User: The target is the bacterial protein GrpE: MTKKEKTHPEVEEETQKTLSKEEELQEEIEKLKDKFLRTSAELENYRKRAEKEREETTKYAISTFARELLSVADNLRRAVESVPEKHDSPEKLLHSLMEGVEITEKELLSVFHKHSIEKIDPLGKPFDHHFHQAMFEQEDKDQPPGTVVHVLQVGYRLHGRLLRPALVGVVKGKKSDPIETP

The starting minibinder is: GDDDEERLMAHLRRFMESMERLKREARSGSADDERLRRAIRDFLATLFALVAFLEELLRRQEEEERRQ

A model of the two together, with the target as the first chain:
């Protein structure tokens, strides 16, 4: 048992070299598989984190806006509830209510400004059924059909969500396509 | 979630629309008491609905934060 002859070292070396190369390629395949799995897991973790951060940001923005709206609305509600049941004058009650409404409107506009609410004032632009409500049609040879030529009331949107449509008058279409009313 | 935002926008829209109608009826100076009374009633209804929704929304969000 003491002797182990390596009578053909050249042949063994070639065989070992060939096997070593195959083993080297197989190790490279496994490394690539592991790298692929790690990269895929990392991508999924980034996706989950990005989604969670987006959700948290959205919840916070909505909560902040809702809290400020509640303060405005609740002040008016308390004022309305504090009106005495016995009243001398319906006119004084109406006057007090309208004063509260004016204050509430100013406070609402302040909250809108703080939260970057966008005005929709589309004079001279094409009618957009997502953000505009057509109240009437008008003939106008100088402008294309569907152009907004009157703005009766401006609209508002919050981050692309419609709060109130712009109420508009549009150029009458030449094809018998009437303006759809709600 | 997304339903809460949609519902908030719907409540806010109804409130703002009723407020504009009330202002219009009160400003007209028209002695049509029935239209003015209806505008007042509608405005108060949307106000109370908005307040109730906002209170519920904020209460639910506070409960969710405590569970986490």
């Amino acid at each position: 048992m003491t002797k182990k002859e390596k009578t053909h070292p050249e042949v063994e070396e070639e065989t070992q070299k060939t096997l070593s190369k195959e083993e080297e390629l197989q190790e490279e395949i496994e490394k690539l598989k592991d790298k692929f799995l790690r990269t895929s897991a990392e991508l999924e973790n980034y996706r989950k984190r990005a989604e969670k951060e987006r959700e948290e940001t959205t919840k916070y923005a909505i909560s902040t806006f809702a809290r400020e709206l509640l303060s405005v609305a609740d002040n008016l509600r308390r004022a309305v509830e504090s009106v005495p049941e016995k009243h001398d004058s319906p006119e004084k009650l109406l006057h007090s209510l309208m004063e509260g409404v004016e204050i509430t409107e100013k406070e609402l506009l302040s909250v809108f400004h703080k939260h970057s609410i966008e005005k929709i004032d589309p004079l001279g632009k094409p009618f957009d059924h997502h953000f505009h409500q057509a109240m009437f049609e008008q003939e106008d040879k100088d402008q294309p059909p569907g152009t907004v030529v009157h703005v009766l009331q401006v609209g508002y949107r919050l981050h692309g969500r419609l709060l109130r449509p712009a109420l508009v008058g549009v150029v009458k279409g030449k094809k018998s396509d009437p303006i759809e009313t709600p | 979630g997304d339903d809460d935002e949609e519902r908030l926008m719907a409540h806010l829209r109804r409130f703002m629309e009723s407020m504009e109608r009330l202002k219009r009826e009160a400003r007209s100076g028209s002695a049509d008491d029935e239209r003015l009374r209806r505008a007042i009633r509608d405005f108060l209804a949307t106000l109370f609905a908005l307040v109730a929704f906002l209170e519920e929304l904020l209460r639910r969000q506070e409960e969710e934060e405590r569970r986490q």

All structures and binding outcomes here are computed predictions, not measurements.

What do the binder swaps Leu8→Ser, Leu47→Glu and Glu64→Asp do?

Model: Predicted affinity is far lower, and no reliable complex emerges. Leu8 originally touches target Phe65, and Leu47 meets target Ala73, Leu76 and Arg77. Losing hydrophobic surface while possibly burying a charge may be responsible.

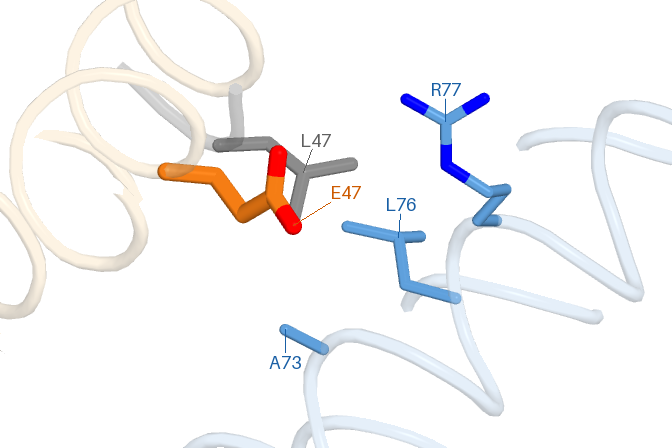
Leu47→Glu is shown with the old side chain gray, the new one orange, and target Ala73, Leu76 and Arg77 blue. Throughout, dashed lines are the polar contacts of just the one model drawn; the description keeps to bonds found in a majority of the models.

User: What about Phe48→Tyr?

Model: Computed binding is essentially unchanged, so the starting design remains the current lead. Either ring rests on target Arg77. The added hydroxyl hydrogen-bonds to target Glu81, perhaps merely replacing bonds to water.

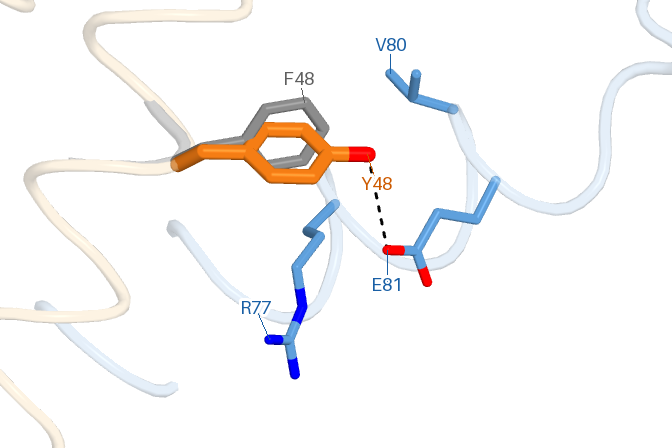
Phe48→Tyr appears beside target Arg77, Val80 and Glu81.

User: And Met19→Leu?

Model: This candidate comes out behind in the prediction. Methionine spans target Val101 and Glu105, whereas leucine reaches only Glu105, suggesting that a longer, flexible chain fits better.

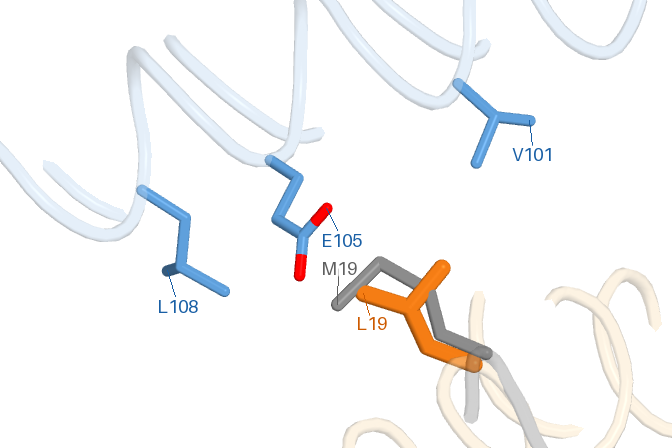
Met19→Leu is drawn with target Val101, Glu105 and Leu108.

User: How do Glu20→Asp, Phe43→Val and Glu64→Gln fare?

Model: The calculation strongly disfavors them and cannot place the binder with confidence. In the current lead, Phe43 covers target Leu76 and Val101, while Glu20 and Glu64 pair with target Arg164 and Lys59. Valine may leave a cavity, and neutral glutamine cannot form a salt bridge.

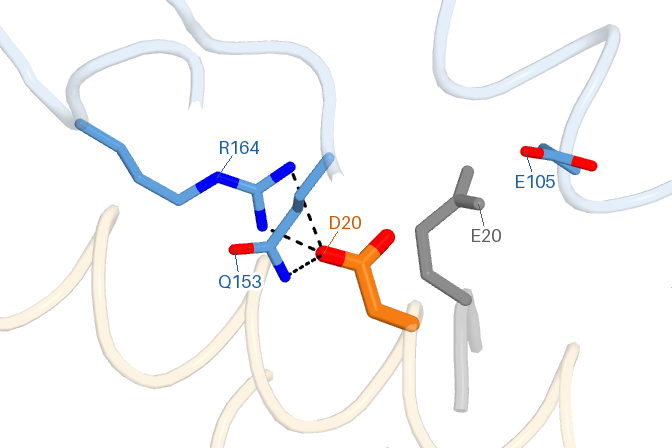
Glu20→Asp appears with target Glu105, Gln153 and Arg164.

User: What does Leu47→Asn do?

Model: It is expected to enhance affinity, and this candidate becomes the current lead. Asparagine keeps target Leu76 but gives up Ala73 and Arg77. Meanwhile, binder Phe15, Met16 and Gln61 gain packing against target Leu76, Leu163 and Ser63, respectively. The smaller, neutral residue may let the helices settle more closely.

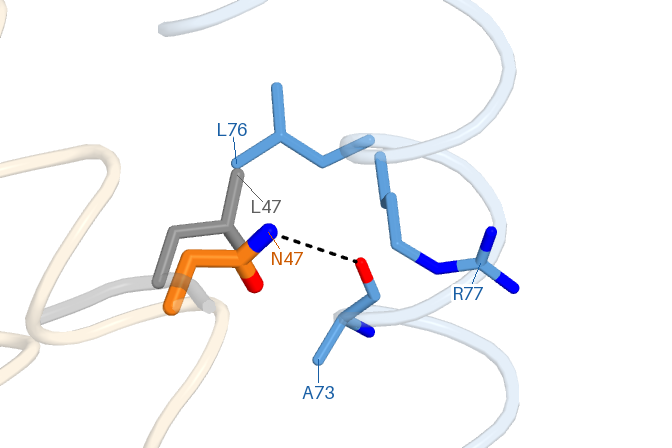
Leu47→Asn is shown beside target Ala73, Leu76 and Arg77.

User: Building on that, what about Phe15→Pro?

Model: Computed binding drops sharply, leaving no trustworthy pose. The swap removes a ring lying against target Leu76 and Thr104, and proline, lacking a backbone amide hydrogen, probably disrupts the binder's first helix.

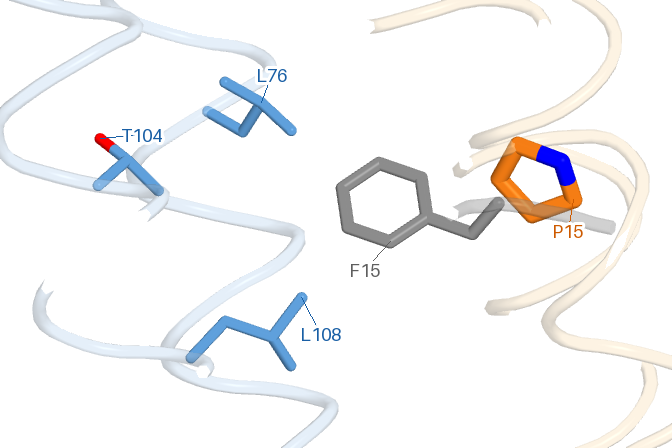
Phe15→Pro appears with target Leu76, Thr104 and Leu108.

User: And Ala26→Val, Leu58→Val and Glu65→Pro?

Model: They fall far behind in the prediction, with the binder's placement unresolved. Previously, Ala26 touches target Met98, Leu58 meets target Ser63, Ala66 and Arg67, and Glu65 has no stable partner. Valine and proline suit helices less well than the residues they replace, so the fold may suffer.

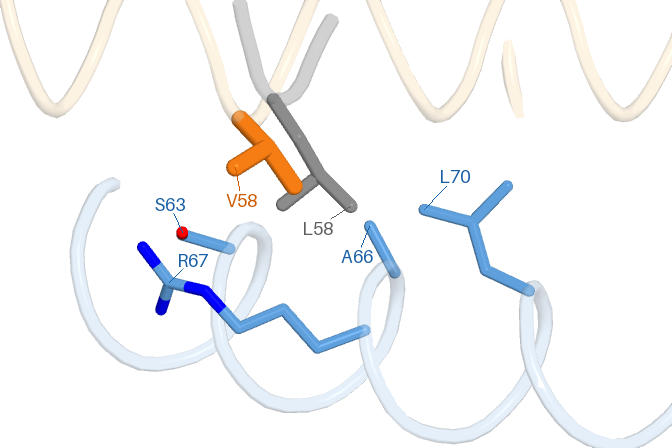
Leu58→Val is drawn with target Ser63, Ala66, Arg67 and Leu70.

User: What happens with Lys23→Met, Leu44→Phe and Glu55→Lys?

Model: Predicted affinity is much lower. Met23 adds packing but forfeits the salt bridge to target Glu105. Phe44 reaches target Leu97 as well as Val80, and Lys55 trades one like-charged neighbor, target Asp74, for another, Arg77. The electrostatic cost plausibly outweighs the extra packing.

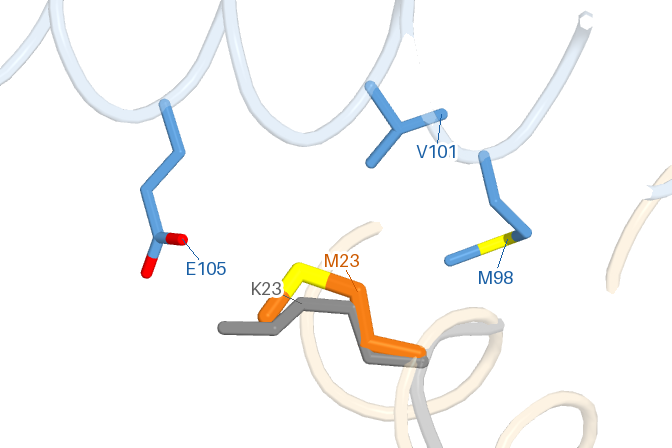
Lys23→Met appears beside target Met98, Val101 and Glu105.

User: How about Leu12→Val, Phe15→Trp and Leu36→Asn?

Model: This set is expected to reduce affinity greatly. Leu12 nestles among target Phe65, Leu69, Phe112 and Leu163, but valine retains only Phe112. Trp15 spreads across more target surface, and Asn36 still touches target Leu94. The larger ring apparently cannot offset an underfilled pocket, and may itself displace the helix.

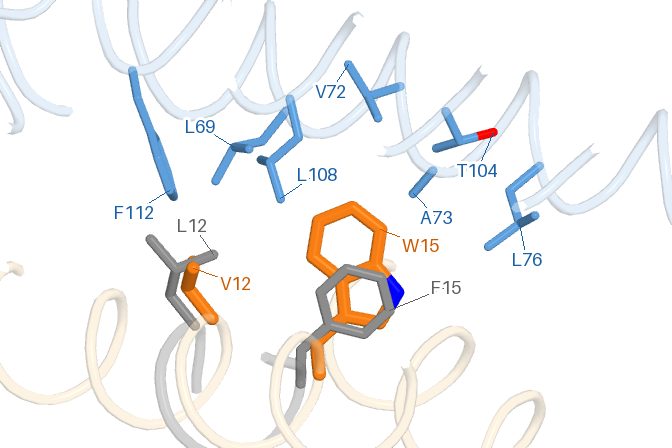
Phe15→Trp and Leu12→Val are shown with target residues including Leu69, Leu76 and Phe112.

User: What about Met9→Tyr, Val51→Ile and Leu57→Phe?

Model: Computed binding goes up, making this the current lead. Tyr9 keeps target Leu158 and exchanges Leu163 for Arg161. Ile51 adds target Arg77 to Leu70 and Ala73, while Phe57 rests on target Ile62 and Ala66, which leucine only grazes. Fuller packing probably helps, though no single swap can be credited.

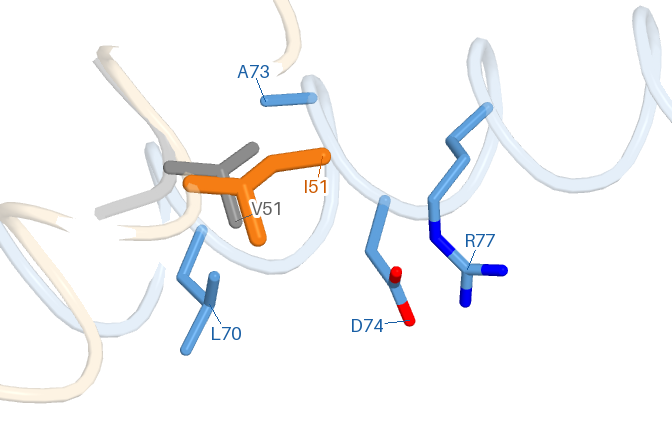
Val51→Ile appears with target Leu70, Ala73, Asp74 and Arg77.

User: What does Glu20→Asp do alone?

Model: Predicted affinity stays about level, and the swap is not kept. The salt bridge to target Arg164 disappears while like-charged target Glu105 remains close, suggesting that this bridge contributes little.

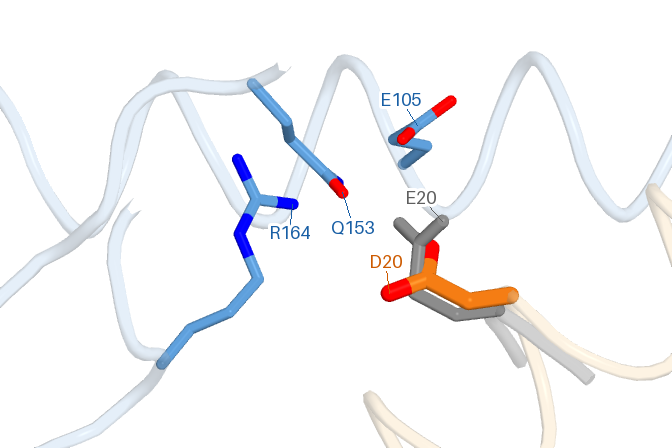
Glu20→Asp is drawn beside target Glu105, Gln153 and Arg164.

User: And Arg13→Asn, Glu20→Asp and Phe48→Tyr together?

Model: The calculation favors this candidate, so all three carry forward. Arg13 only brushes the target, whereas Asn13 hydrogen-bonds to the backbone of target Leu163 and lies against Arg164. Asp20 does pair with target Arg164 here, and Tyr48 engages target Arg77 and Glu81 where phenylalanine has no lasting contact. Those two swaps are neutral alone in earlier designs, which hints at Asn13 or a combined effect.

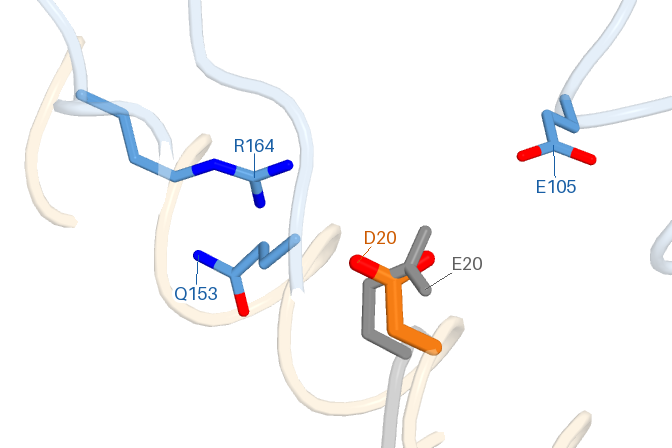
Glu20→Asp is shown with target Glu105, Gln153 and Arg164.

User: How do Asp20→Asn, Leu44→Ala and Leu58→Phe compare?

Model: They come out far behind the current lead in the prediction. Asn20 loses the bridge to target Arg164, and Ala44 no longer reaches target Val80. Phe58 trades target Ser63 for Leu70, while binder Phe57 loses target Ile62. Lost packing along the second helix is a likely contributor.

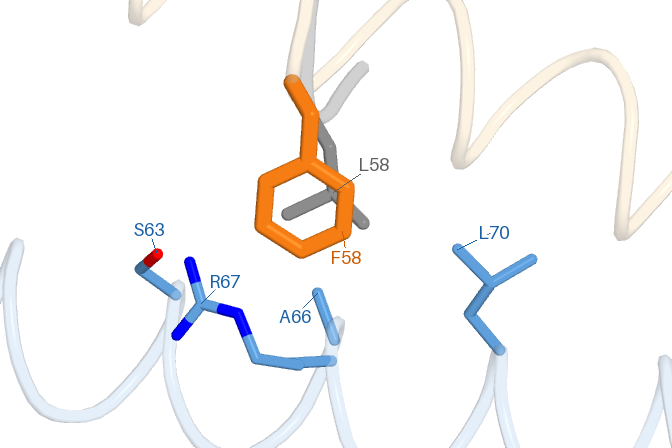
Leu58→Phe appears beside target Ser63, Ala66, Arg67 and Leu70.

User: What about Leu22→Arg, Arg27→Ile and Tyr48→Phe?

Model: Computed binding goes down steeply, without a dependable bound structure. Arg22 puts a charge where leucine meets hydrophobic target Met98, and Phe48 lacks the hydroxyl that bonds to target Glu81. Either could hurt, while Arg27 has no consistent contact to lose.

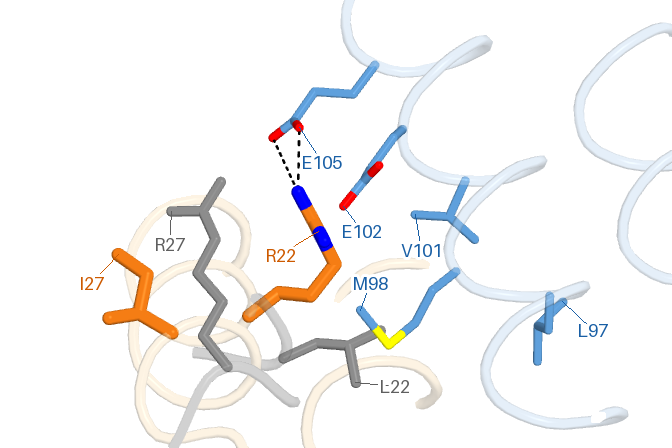
Leu22→Arg and Arg27→Ile are drawn with target residues including Met98, Val101 and Glu102.

User: And Glu5→Asp, Asn47→Phe and Ile51→Gln?

Model: Predicted affinity is lower. Asp5 loses the salt bridge to target Arg161. Phe47 adds packing but lacks the hydrogen bond that Asn47 now makes to the backbone of target Ala73. Gln51 gives up target Leu70 and hydrogen-bonds to Asp74 and Arg77, which seemingly does not repay these losses.

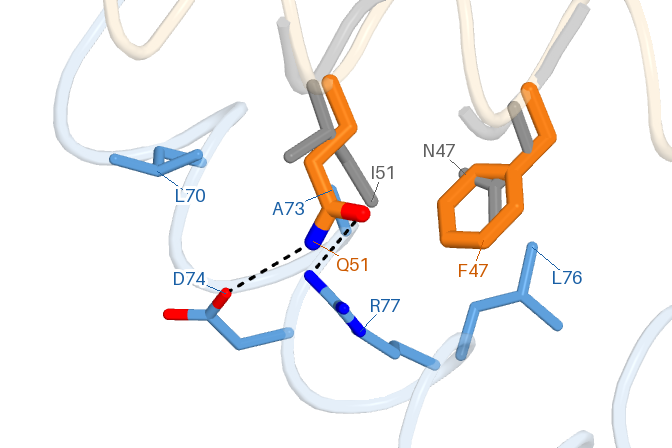
Ile51→Gln and Asn47→Phe appear with target Leu70, Ala73, Asp74, Leu76 and Arg77.

User: What do Leu12→Met, Phe15→Ser and Leu58→Tyr do?

Model: They are heavily disfavored by the calculation, which finds no convincing pose. Serine removes the ring touching target Leu76 and Thr104. Methionine may fit target Phe65, Leu69 and Phe112 less snugly than leucine, and tyrosine may crowd target Ala66, but these effects cannot be separated.

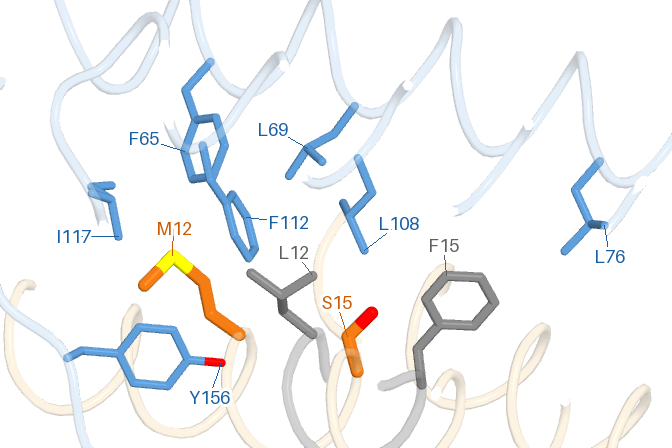
Leu12→Met and Phe15→Ser are shown with target residues including Phe65, Leu69, Leu76 and Phe112.

User: Which design is best overall?

Model: It is the candidate combining Leu47→Asn, Met9→Tyr, Val51→Ile, Leu57→Phe, Arg13→Asn, Glu20→Asp and Phe48→Tyr. Its predicted affinity is far higher than the starting design's, and its interface is modelled with confidence.

Its sequence is: GDDDEERLYAHLNRFMESMDRLKREARSGSADDERLRRAIRDFLATNYALIAFLEEFLRRQEEEERRQ

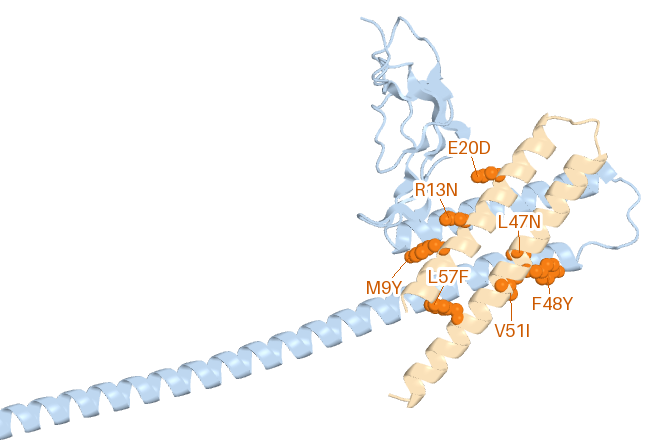
The whole complex shows the target in pale blue, the binder in pale orange and the changed side chains as orange spheres.

User: What does this target want from a binder?

Model: The predictions favor two intact helices with a well-filled hydrophobic face. On the first, that means Leu12 against target Phe65, Leu69 and Phe112, Phe15 against target Leu76, flexible Met19 at target Val101, and Leu22 at target Met98. The second contributes sizable nonpolar residues at 43, 44, 51, 54, 57 and 58.

Around that face, they favor short, neutral amides at binder 13 and 47 that can bond to the target backbone. The best design also pairs binder Lys23, Glu5 and Tyr48 with target Glu105, Arg161 and Glu81, while either acid serves at binder 20.

They disfavor prolines in the helices, smaller or charged replacements for hydrophobic anchors, and loss of Lys23's charge. Much of this rests on combined swaps, so the clearest single-position evidence is for Phe15, Met19 and Asn47.